# Fitting a Minibinder to a Hydrophobic Patch on HupK

This site on the hydrogenase expression/formation protein HupK from Roseobacteraceae poses a problem of mixed chemistry. Leucines, prolines and a phenylalanine lie among several arginines, so a binder must cover nonpolar surface while accommodating positive charges that are costly to remove from water.

Target sequence: MLDLDRDVSGLRAVPAPSLPLARLVEGRAVEEVADLLPRLFNLCRVAQTVALRMALGLERIETGALAAEIAREHALKLSVVWPVRLGLPVQAGQAALGGEFPDDAEGFSRYMRGEAGIAPLLRAVAARFAPGEGVCGVLPEVTPERSLTLTAQENSIAARHLAHPVMLHVERHYGRGPLWRVVARVLDLKAAEQGNLPVPHLTPEGVAIVPAARGLYAVRAEVEAGRVRDLCRVTPTDHLMADGGIMAQALASLPRAKHAEARLLVDLLDPCAPVTLEGGHHA

Starting minibinder, 89 residues: SDKEILLWFINRVDLGSKDEQGNKDILDIALDFLKETKSKLSEDDKKEIKKAAEKRIKELEKLIKTKDEERYFQWVKLKESFESLLKGV

Predicted starting complex, target first:
């Protein structure tokens, strides 16, 4: 299907080049790889370290550090990074960012009219992206069986909160877009603080699956005599950027008049590596 | 290939990031990997790696000229690291 409004200079996200991890790590000692790889990516370092150590057969670090990392990342985005991008006051030091968040649609409607927590941020997001803008259709959730497959999947923190009444409400009225994803981040902050995140686990097939601030990390390794023979890693950003995935659909759903908002949309989707935008119309 | 990995490291460094340790870790790993692999690199590979490092240095020179009070010294140190990498090729 060709849409003249969308085809004239279609918005595209160019992913960062992939690192050929297997080539980088082949032959290295398992302990060396577990230390080296998390240092390369700068973000979600605890989640990556936990996943690598599980996949490599090494002693795990405490899951409390993982929940703390996730909570800190969410709080930083909700209270500093995104408010600044939207021209709002920094909310640092606000107690209970997630603690008073509504648990049903009626409460959410009242919350959105008030000044508690992150309500001003949510209103700003809703003002910049109308229903149907920056949205993705329903994608498969990550399962162990497809976790290492680079197809379009909902590998995001939203996948952990799909049944929450506020998530259902926002999905119905706005779609799976920026507002839906920022709501998911507040809910995930609450879950991290309450000890309610998914538990890291190693599948019988040797795939380590670990929750992170952006979704799930999946890692599998082949080890021989304490040395790595092969490594496969798939991250939330890999699925985000997959063909027909969240990023592609979100950008495609922006009307031409909103192409100036594309950078903000990308920022709200929170890739862990820089994304270059190409194409589109810009006044 | 080993050239592609080295190019990845060179281009991975985020000049806008305030994470000095993260950028340093990336370049330290790149330097170690270069030392392990440089004898296997073709002359064409070495030229590509040098060109990529020189591009990053030129970008840093432009940033340093802005005299940003918070970032100036970070960028100077980062440029020195890229210069060390360039010399190692």
């Amino acid at each position: 299907m060709l849409d003249l409004d969308r085809d004239v200079s279609g918005l595209r996200a160019v992913p960062a080049p992939s690192l050929p991890l297997a080539r980088l790590v082949e032959g290295r000692a398992v302990e060396e790889v577990a230390d080296l790889l998390p240092r390369l990516f700068n973000l979600c370092r605890v989640a990556q370290t936990v996943a690598l150590r599980m996949a490599l057969g090494l002693e795990r670090i405490e899951t409390g550090a993982l929940a703390a990392e996730i909570a800190r990342e969410h709080a930083l985005k909700l209270s500093v990074v995104w408010p600044v991008r939207l021209g709002l006051p920094v909310q640092a030091g606000q107690a209970a960012l997630g603690g008073e968040f509504p648990d049903d649609a009626e409460g959410f409607s009242r919350y959105m009219r008030g000044e508690a927590g992150i309500a001003p941020l949510l209103r700003a997001v809703a003002a910049r992206f109308a229903p149907g803008e920056g949205v993705c259709g329903v994608l498969p959730e990550v399962t162990p069986e497809r976790s290492l497959t680079l197809t379009a999947q909902e590998n995001s923190i939203a996948a952990r909160h799909l049944a929450h009444p506020v998530m259902l409400h926002v999905e119905r009225h706005y779609g799976r877009g920026p507002l839906w994803r920022v709501v998911a981040r507040v809910l995930d902050l609450k879950a991290a603080e309450q000890g309610n995140l998914p538990v890291p686990h190693l599948t019988p097939e040797g795939v380590a699956i670990v929750p992170a601030a952006r979704g799930l990390y999946a890692v599998r390794a082949e080890v021989e005599a304490g040395r790595v023979r092969d490594l496969c890693r798939v991250t939330p950003t890999d699925h985000l950027m997959a063909d027909g995935g969240i990023m592609a659909q979100a950008l495609a759903s922006l009307p031409r008049a909103k192409h100036a908002e594309a950078r903000l949309l990308v920022d709200l989707l929170d890739p862990c590596a820089p994304v270059t935008l190409e194409g589109g119309h810009h006044a | 290939s080993d050239k592609e990995i080295l190019l990845w490291f060179i281009n991975r460094v985020d000049l806008g990031s305030k994470d000095e340790q993260g950028n340093k870790d990336i370049l330290d790993i790149a330097l170690d990997f270069l030392k392990e692999t440089k004898s296997k690199l073709s002359e064409d590979d070495k030229k590509e790696i040098k060109k990529a490092a020189e591009k990053r240095i030129k970008e840093l020179e432009k940033l340093i000229k802005t005299k940003d009070e918070e970032r100036y010294f970070q960028w100077v140190k980062l440029k020195e690291s890229f210069e060390s990498l360039l010399k190692g090729v």

All structures here are predicted, and every binding outcome is inferred from them without any measurement.

Initially, binder helix 1 places Ile5, Trp8 and Phe9 against the nonpolar patch, while helix 2 adds Ile26, Ile29 and Phe33. Binder Asp2 and Glu36 pair with target Arg23 and Arg28, respectively. Each variant is made from, and compared with, the best design so far, called the incumbent.

## Variant 1

Asp2Trp/Trp8Met/Gly22Gln is expected to reduce affinity. In the incumbent, Trp8 hydrogen-bonds to the backbone of target Pro17 and rests against Pro17, Leu19 and Phe41. Methionine cannot donate that bond, and replacing Asp2 removes a salt bridge. Gly22, in helix 2, only grazes the target. The variant has no reliable binding geometry, and no single substitution can be blamed.

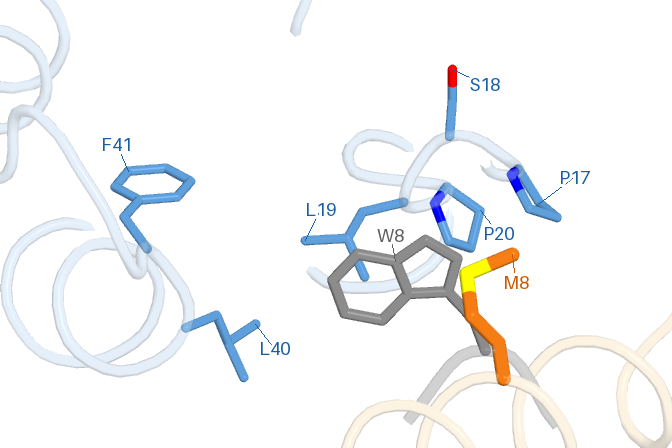
Trp8Met is shown with the old side chain in gray, the new one in orange, and target residues including Pro17, Leu19 and Phe41 in blue. Dashes in these pictures mark polar contacts in a single prediction; some don't hold up in repeat predictions, and the text doesn't count them.

## Variant 2

Reduced affinity is predicted for Ser1Glu/Trp8Tyr/Arg12Ile. The incumbent's N-terminal Ser1 and helix 1 Arg12 make only marginal contact, so suspicion falls on position 8, where tyrosine may not reproduce the indole's shape and hydrogen bond. With several substitutions and no dependable model of the complex, this remains an inference.

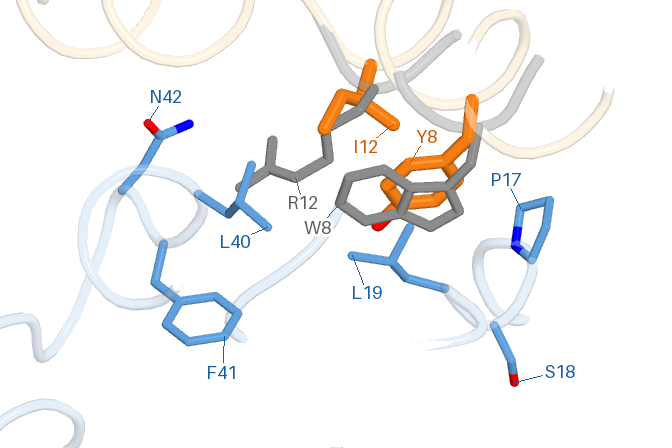
Trp8Tyr/Arg12Ile appears beside target Pro17, Leu19, Phe41 and Asn42.

## Variant 3

Ser1Asp/Phe9Arg/Ile29Val is expected to reduce affinity greatly. Binder Phe9 lies against target Leu24 and Leu40, and binder Ile29 also meets Leu40. The variant cannot be placed with confidence. Burying arginine among leucines is a plausible cause, although the substitutions are not separated here.

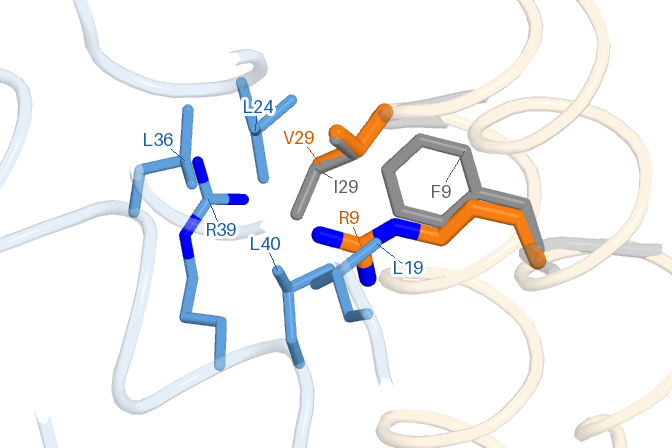
Phe9Arg/Ile29Val is overlaid on the incumbent's pose near target Leu24, Leu36 and Leu40.

## Variant 4

Ile29Val alone is expected to enhance affinity. This helix 2 position keeps its contact with target Leu40 and adds Leu36, while binder Trp8 gains contact with target Ser18. A smaller side chain touching more of the target suggests that the helices settle more snugly. The preceding result therefore probably arose from the other substitutions. Val29 is carried forward.

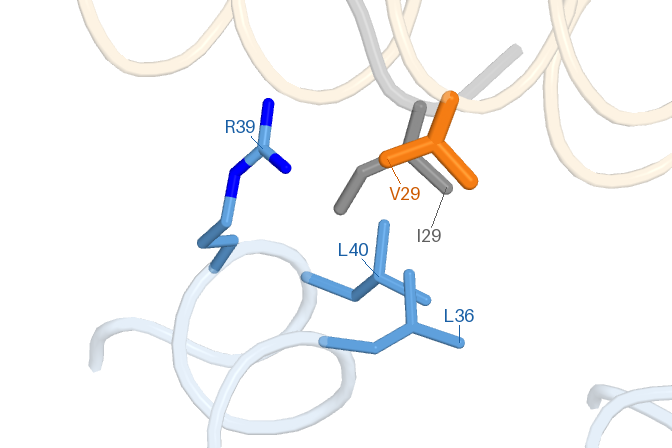
Ile29Val is shown with target Leu36, Arg39 and Leu40.

## Variant 5

For Phe9Leu/Asp25Lys/Phe33Tyr, the prediction is sharply reduced affinity. The incumbent's Asp25, in helix 2, forms a salt bridge with target Arg39, which lysine would probably repel. Binder Phe9 and Phe33 both cover target Leu24, so that packing is altered too. No credible complex emerges to distinguish these effects.

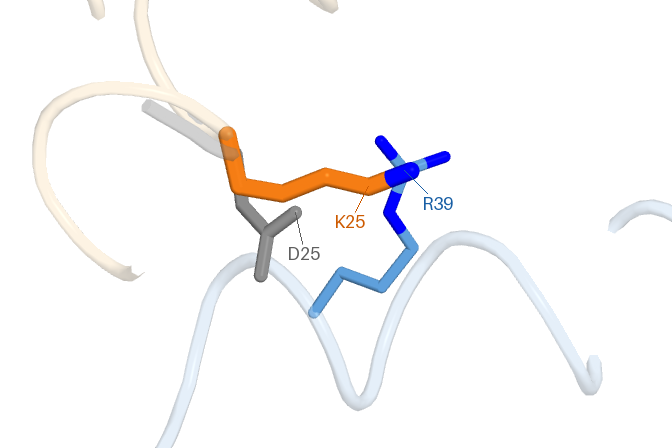
Asp25Lys is overlaid on the incumbent's pose beside target Arg39.

## Variant 6

Phe9Val is expected to reduce affinity severely. Its bound arrangement is uncertain, but this time one substitution is responsible. Valine is probably too short to span target Leu24 and Leu40 as phenylalanine does, and its β-branching suits a helix less well. Nonpolar character alone appears insufficient here.

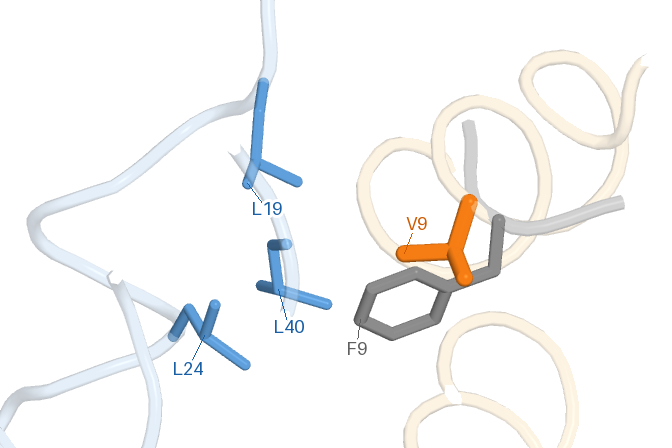
Phe9Val is superimposed on the incumbent's pose with target Leu19, Leu24 and Leu40.

## Variant 7

With Arg12Asp/Ile26Lys/Asp28Arg, predicted affinity is reduced. Binder position 12 loses its glancing contacts, and Lys26 brushes target Leu40 much as isoleucine does, but brings a charge toward nonpolar surface. Also in helix 2, the new Arg28 sits close to target Arg39. Repulsion between them may contribute.

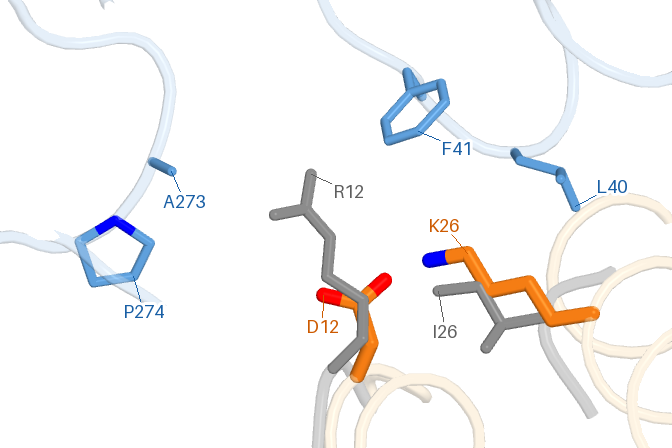
Arg12Asp/Ile26Lys is drawn with target Leu40, Phe41, Ala273 and Pro274.

## Variant 8

Glu36Arg, in helix 2, is expected to reduce affinity. The salt bridge to target Arg28 gives way to contact between like charges. The new arginine does hydrogen-bond to the backbone of target Glu26, and binder Asp32 takes over the pairing with Arg28. However, Asp32 also approaches target Glu32, and binder Trp8 loses contact with target Ser18. The compensation appears incomplete.

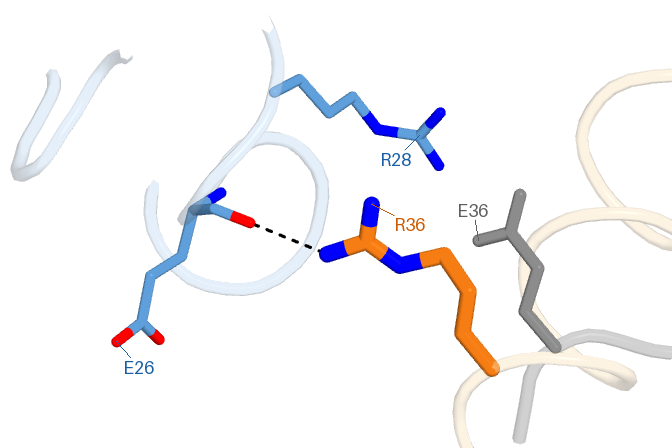
Glu36Arg appears beside target Glu26 and Arg28.

## Variant 9

Enhanced affinity is predicted for Ile5Val/Gly22Ala/Phe33Tyr. Binder Val5 gives up target Leu19 but retains Pro20, Arg23 and Leu24. Binder Tyr33 stays against Leu24, and Ala22 lightly touches target Asn42 where glycine has no steady contact. These contacts do not clearly explain the gain, though alanine may stabilize helix 2. All three substitutions enter the incumbent together.

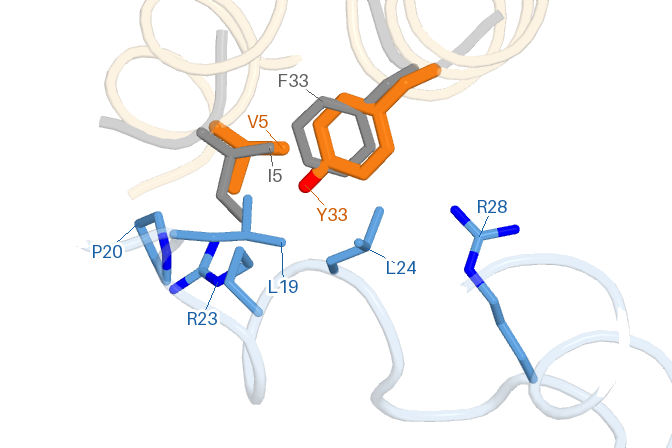
Ile5Val/Phe33Tyr is shown with target Leu19, Pro20, Arg23, Leu24 and Arg28.

## Variant 10

Phe9Met is expected to enhance affinity. Methionine contacts target Leu24 and Leu40, just as phenylalanine does. Elsewhere, binder Ala22 gains a backbone hydrogen bond to target Asn42, and binder Val29 reaches target Arg39. A long, flexible side chain may preserve the reach that valine lacks while letting helix 2 seat more closely. Met9 is retained.

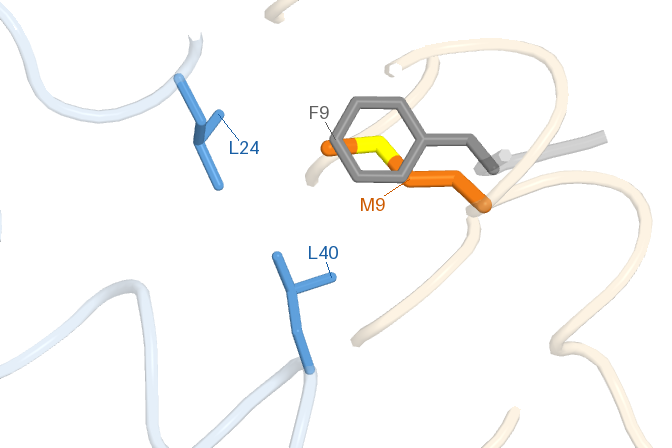
Phe9Met is drawn with target Leu24 and Leu40.

## Variant 11

A large reduction in affinity is expected from Trp8Glu/Met9Phe/Ala22Tyr. No binding mode is well defined. Glutamate replaces the indole that now covers target Ser18, Leu19, Leu40 and Phe41, putting charge opposite mostly nonpolar surface. The preceding gain is also reversed, and tyrosine may crowd the binder's approach to target Asn42.

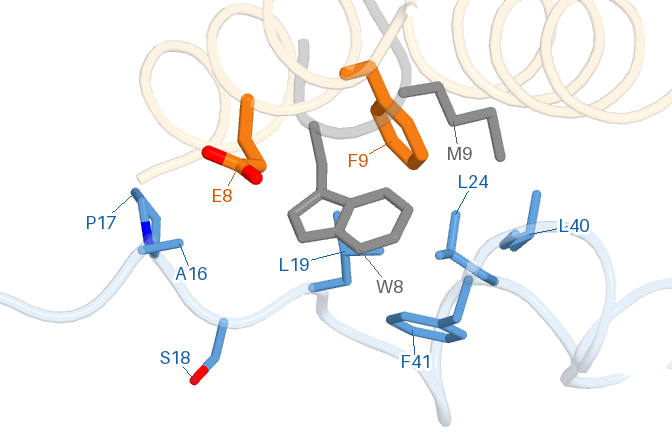
Trp8Glu/Met9Phe appears with target Pro17, Leu19, Leu24, Leu40 and Phe41.

## Variant 12

Glu4Tyr/Trp8Ile/Val29Tyr is predicted to reduce affinity steeply. In the incumbent, helix 1 Glu4 leans on target Pro20, and Val29 fits against target Leu36, Arg39 and Leu40. Tyrosine may overfill the latter space, while Ile8 lacks tryptophan's broad face and hydrogen-bond donor. Without a trustworthy complex, both explanations are tentative.

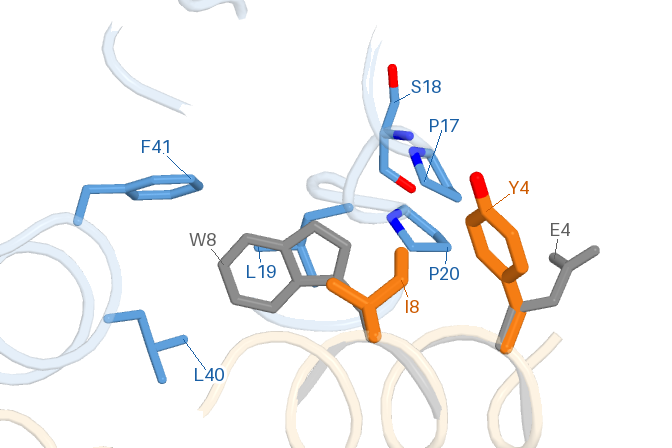
Glu4Tyr/Trp8Ile is overlaid on the incumbent's pose near target Pro17, Leu19, Pro20 and Phe41.

## Variant 13

Asp2Trp/Ala22Lys/Asp28Gln is expected to reduce affinity. Binder Trp2 lies against target Arg23 in place of the salt bridge, and binder Lys22 touches target Asn42 without the backbone hydrogen bond. The incumbent's Asp28 pairs with target Arg39, which glutamine merely skims and binder Val29 no longer covers. Exchanging these polar interactions for simple contact probably accounts for the decline.

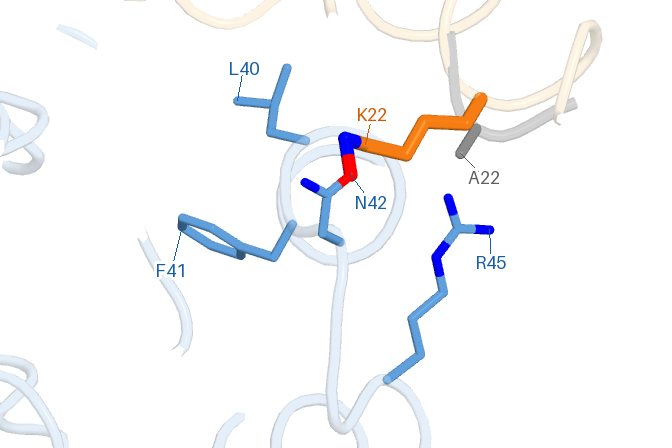
Ala22Lys is shown near target Leu40, Phe41, Asn42 and Arg45.

## Variant 14

Modelled affinity is greatly reduced by Trp8Tyr/Met9Phe/Ile26Met. All three positions contact target Leu40 in the incumbent, and the variant finds no convincing placement. Although each substitution is chemically conservative, together they may distort the packing around that leucine and sacrifice the hydrogen bond to target Pro17.

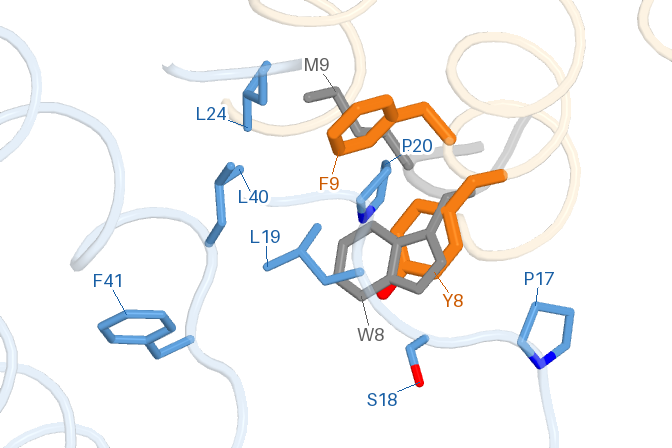
Trp8Tyr/Met9Phe is drawn with target Pro17, Leu19, Leu24, Leu40 and Phe41.

## Variant 15

For Ser1Glu/Ile26Met/Asp28Ser, reduced affinity is expected. Binder position 1 remains peripheral and Met26 still meets target Leu40, but binder Ser28 offers target Arg39 a hydrogen bond instead of a salt bridge. Binder Glu4, Trp8 and Ala22 lose interactions with target Pro20, Leu40 and Asn42, respectively. New contacts from binder Arg12 to target Pro17 and Pro274 apparently do not offset these losses.

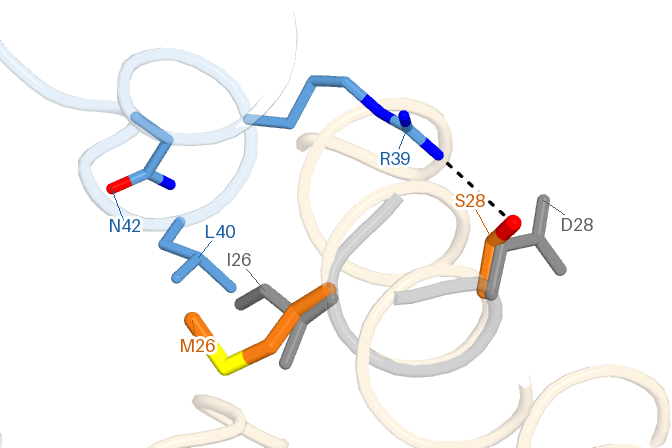
Ile26Met/Asp28Ser appears beside target Arg39, Leu40 and Asn42.

## Variant 16

Asp2Ile is expected to reduce affinity drastically. It removes the salt bridge to target Arg23 and leaves no reliable model of the complex. Yet variant 13 loses the same bridge with a smaller penalty, so charge is probably only part of the explanation. Aspartate also suits the start of helix 1, where β-branched isoleucine may fit poorly.

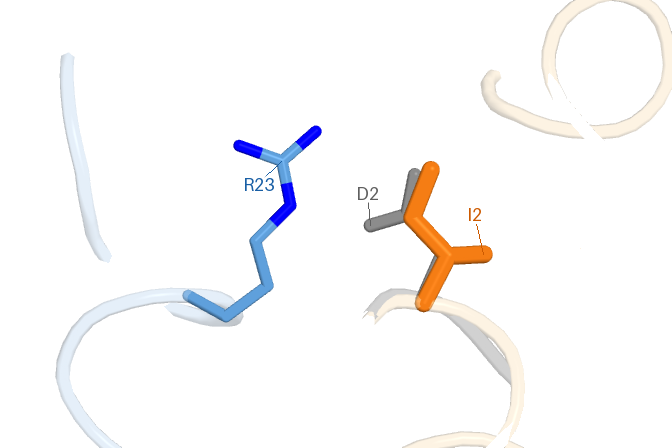
Asp2Ile is superimposed on the incumbent's pose beside target Arg23.

## What the predictions favor

The best design is variant 10, which carries Ile5Val/Phe9Met/Gly22Ala/Ile29Val/Phe33Tyr. Its modelled interface is confident, and its expected affinity is greatly enhanced over the start.

Final sequence: SDKEVLLWMINRVDLGSKDEQANKDILDVALDYLKETKSKLSEDDKKEIKKAAEKRIKELEKLIKTKDEERYFQWVKLKESFESLLKGV

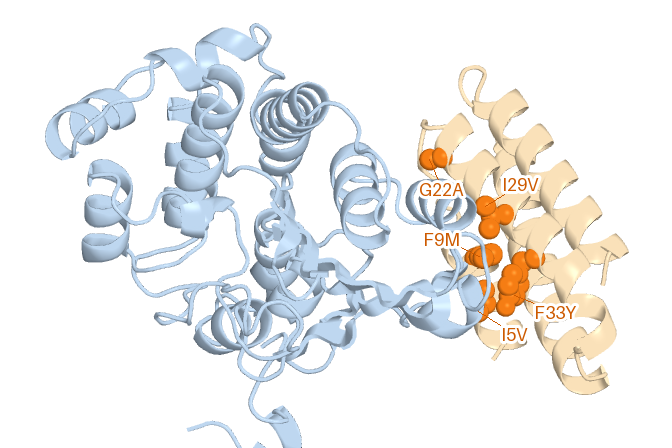
The final complex shows the target in pale blue and the binder in pale orange, with side chains that differ from the start as orange spheres.

The predictions favor a closely fitted nonpolar center over target Leu19, Leu24, Leu40 and Phe41. Binder Trp8 supplies broad packing and a hydrogen bond to the target backbone. Every variant replacing it fares worse, although none changes it alone. Position 9 calls for nonpolar reach, with methionine preferred to phenylalanine and valine strongly disfavored. At position 29, compact valine is preferred to isoleucine, while Ile26 helps cover target Leu40. Binder Val5, Ala22 and Tyr33 are supported only as a group.

Around this center, the models favor carboxylates facing the target's arginines: binder Asp2 with Arg23, Glu36 with Arg28, and Asp25 and Asp28 with Arg39. Single substitutions support the first two pairings, whereas evidence for the others comes from combined changes. The predictions argue against removing these acids, placing positive side chains opposite the arginines, or introducing charge into the nonpolar center.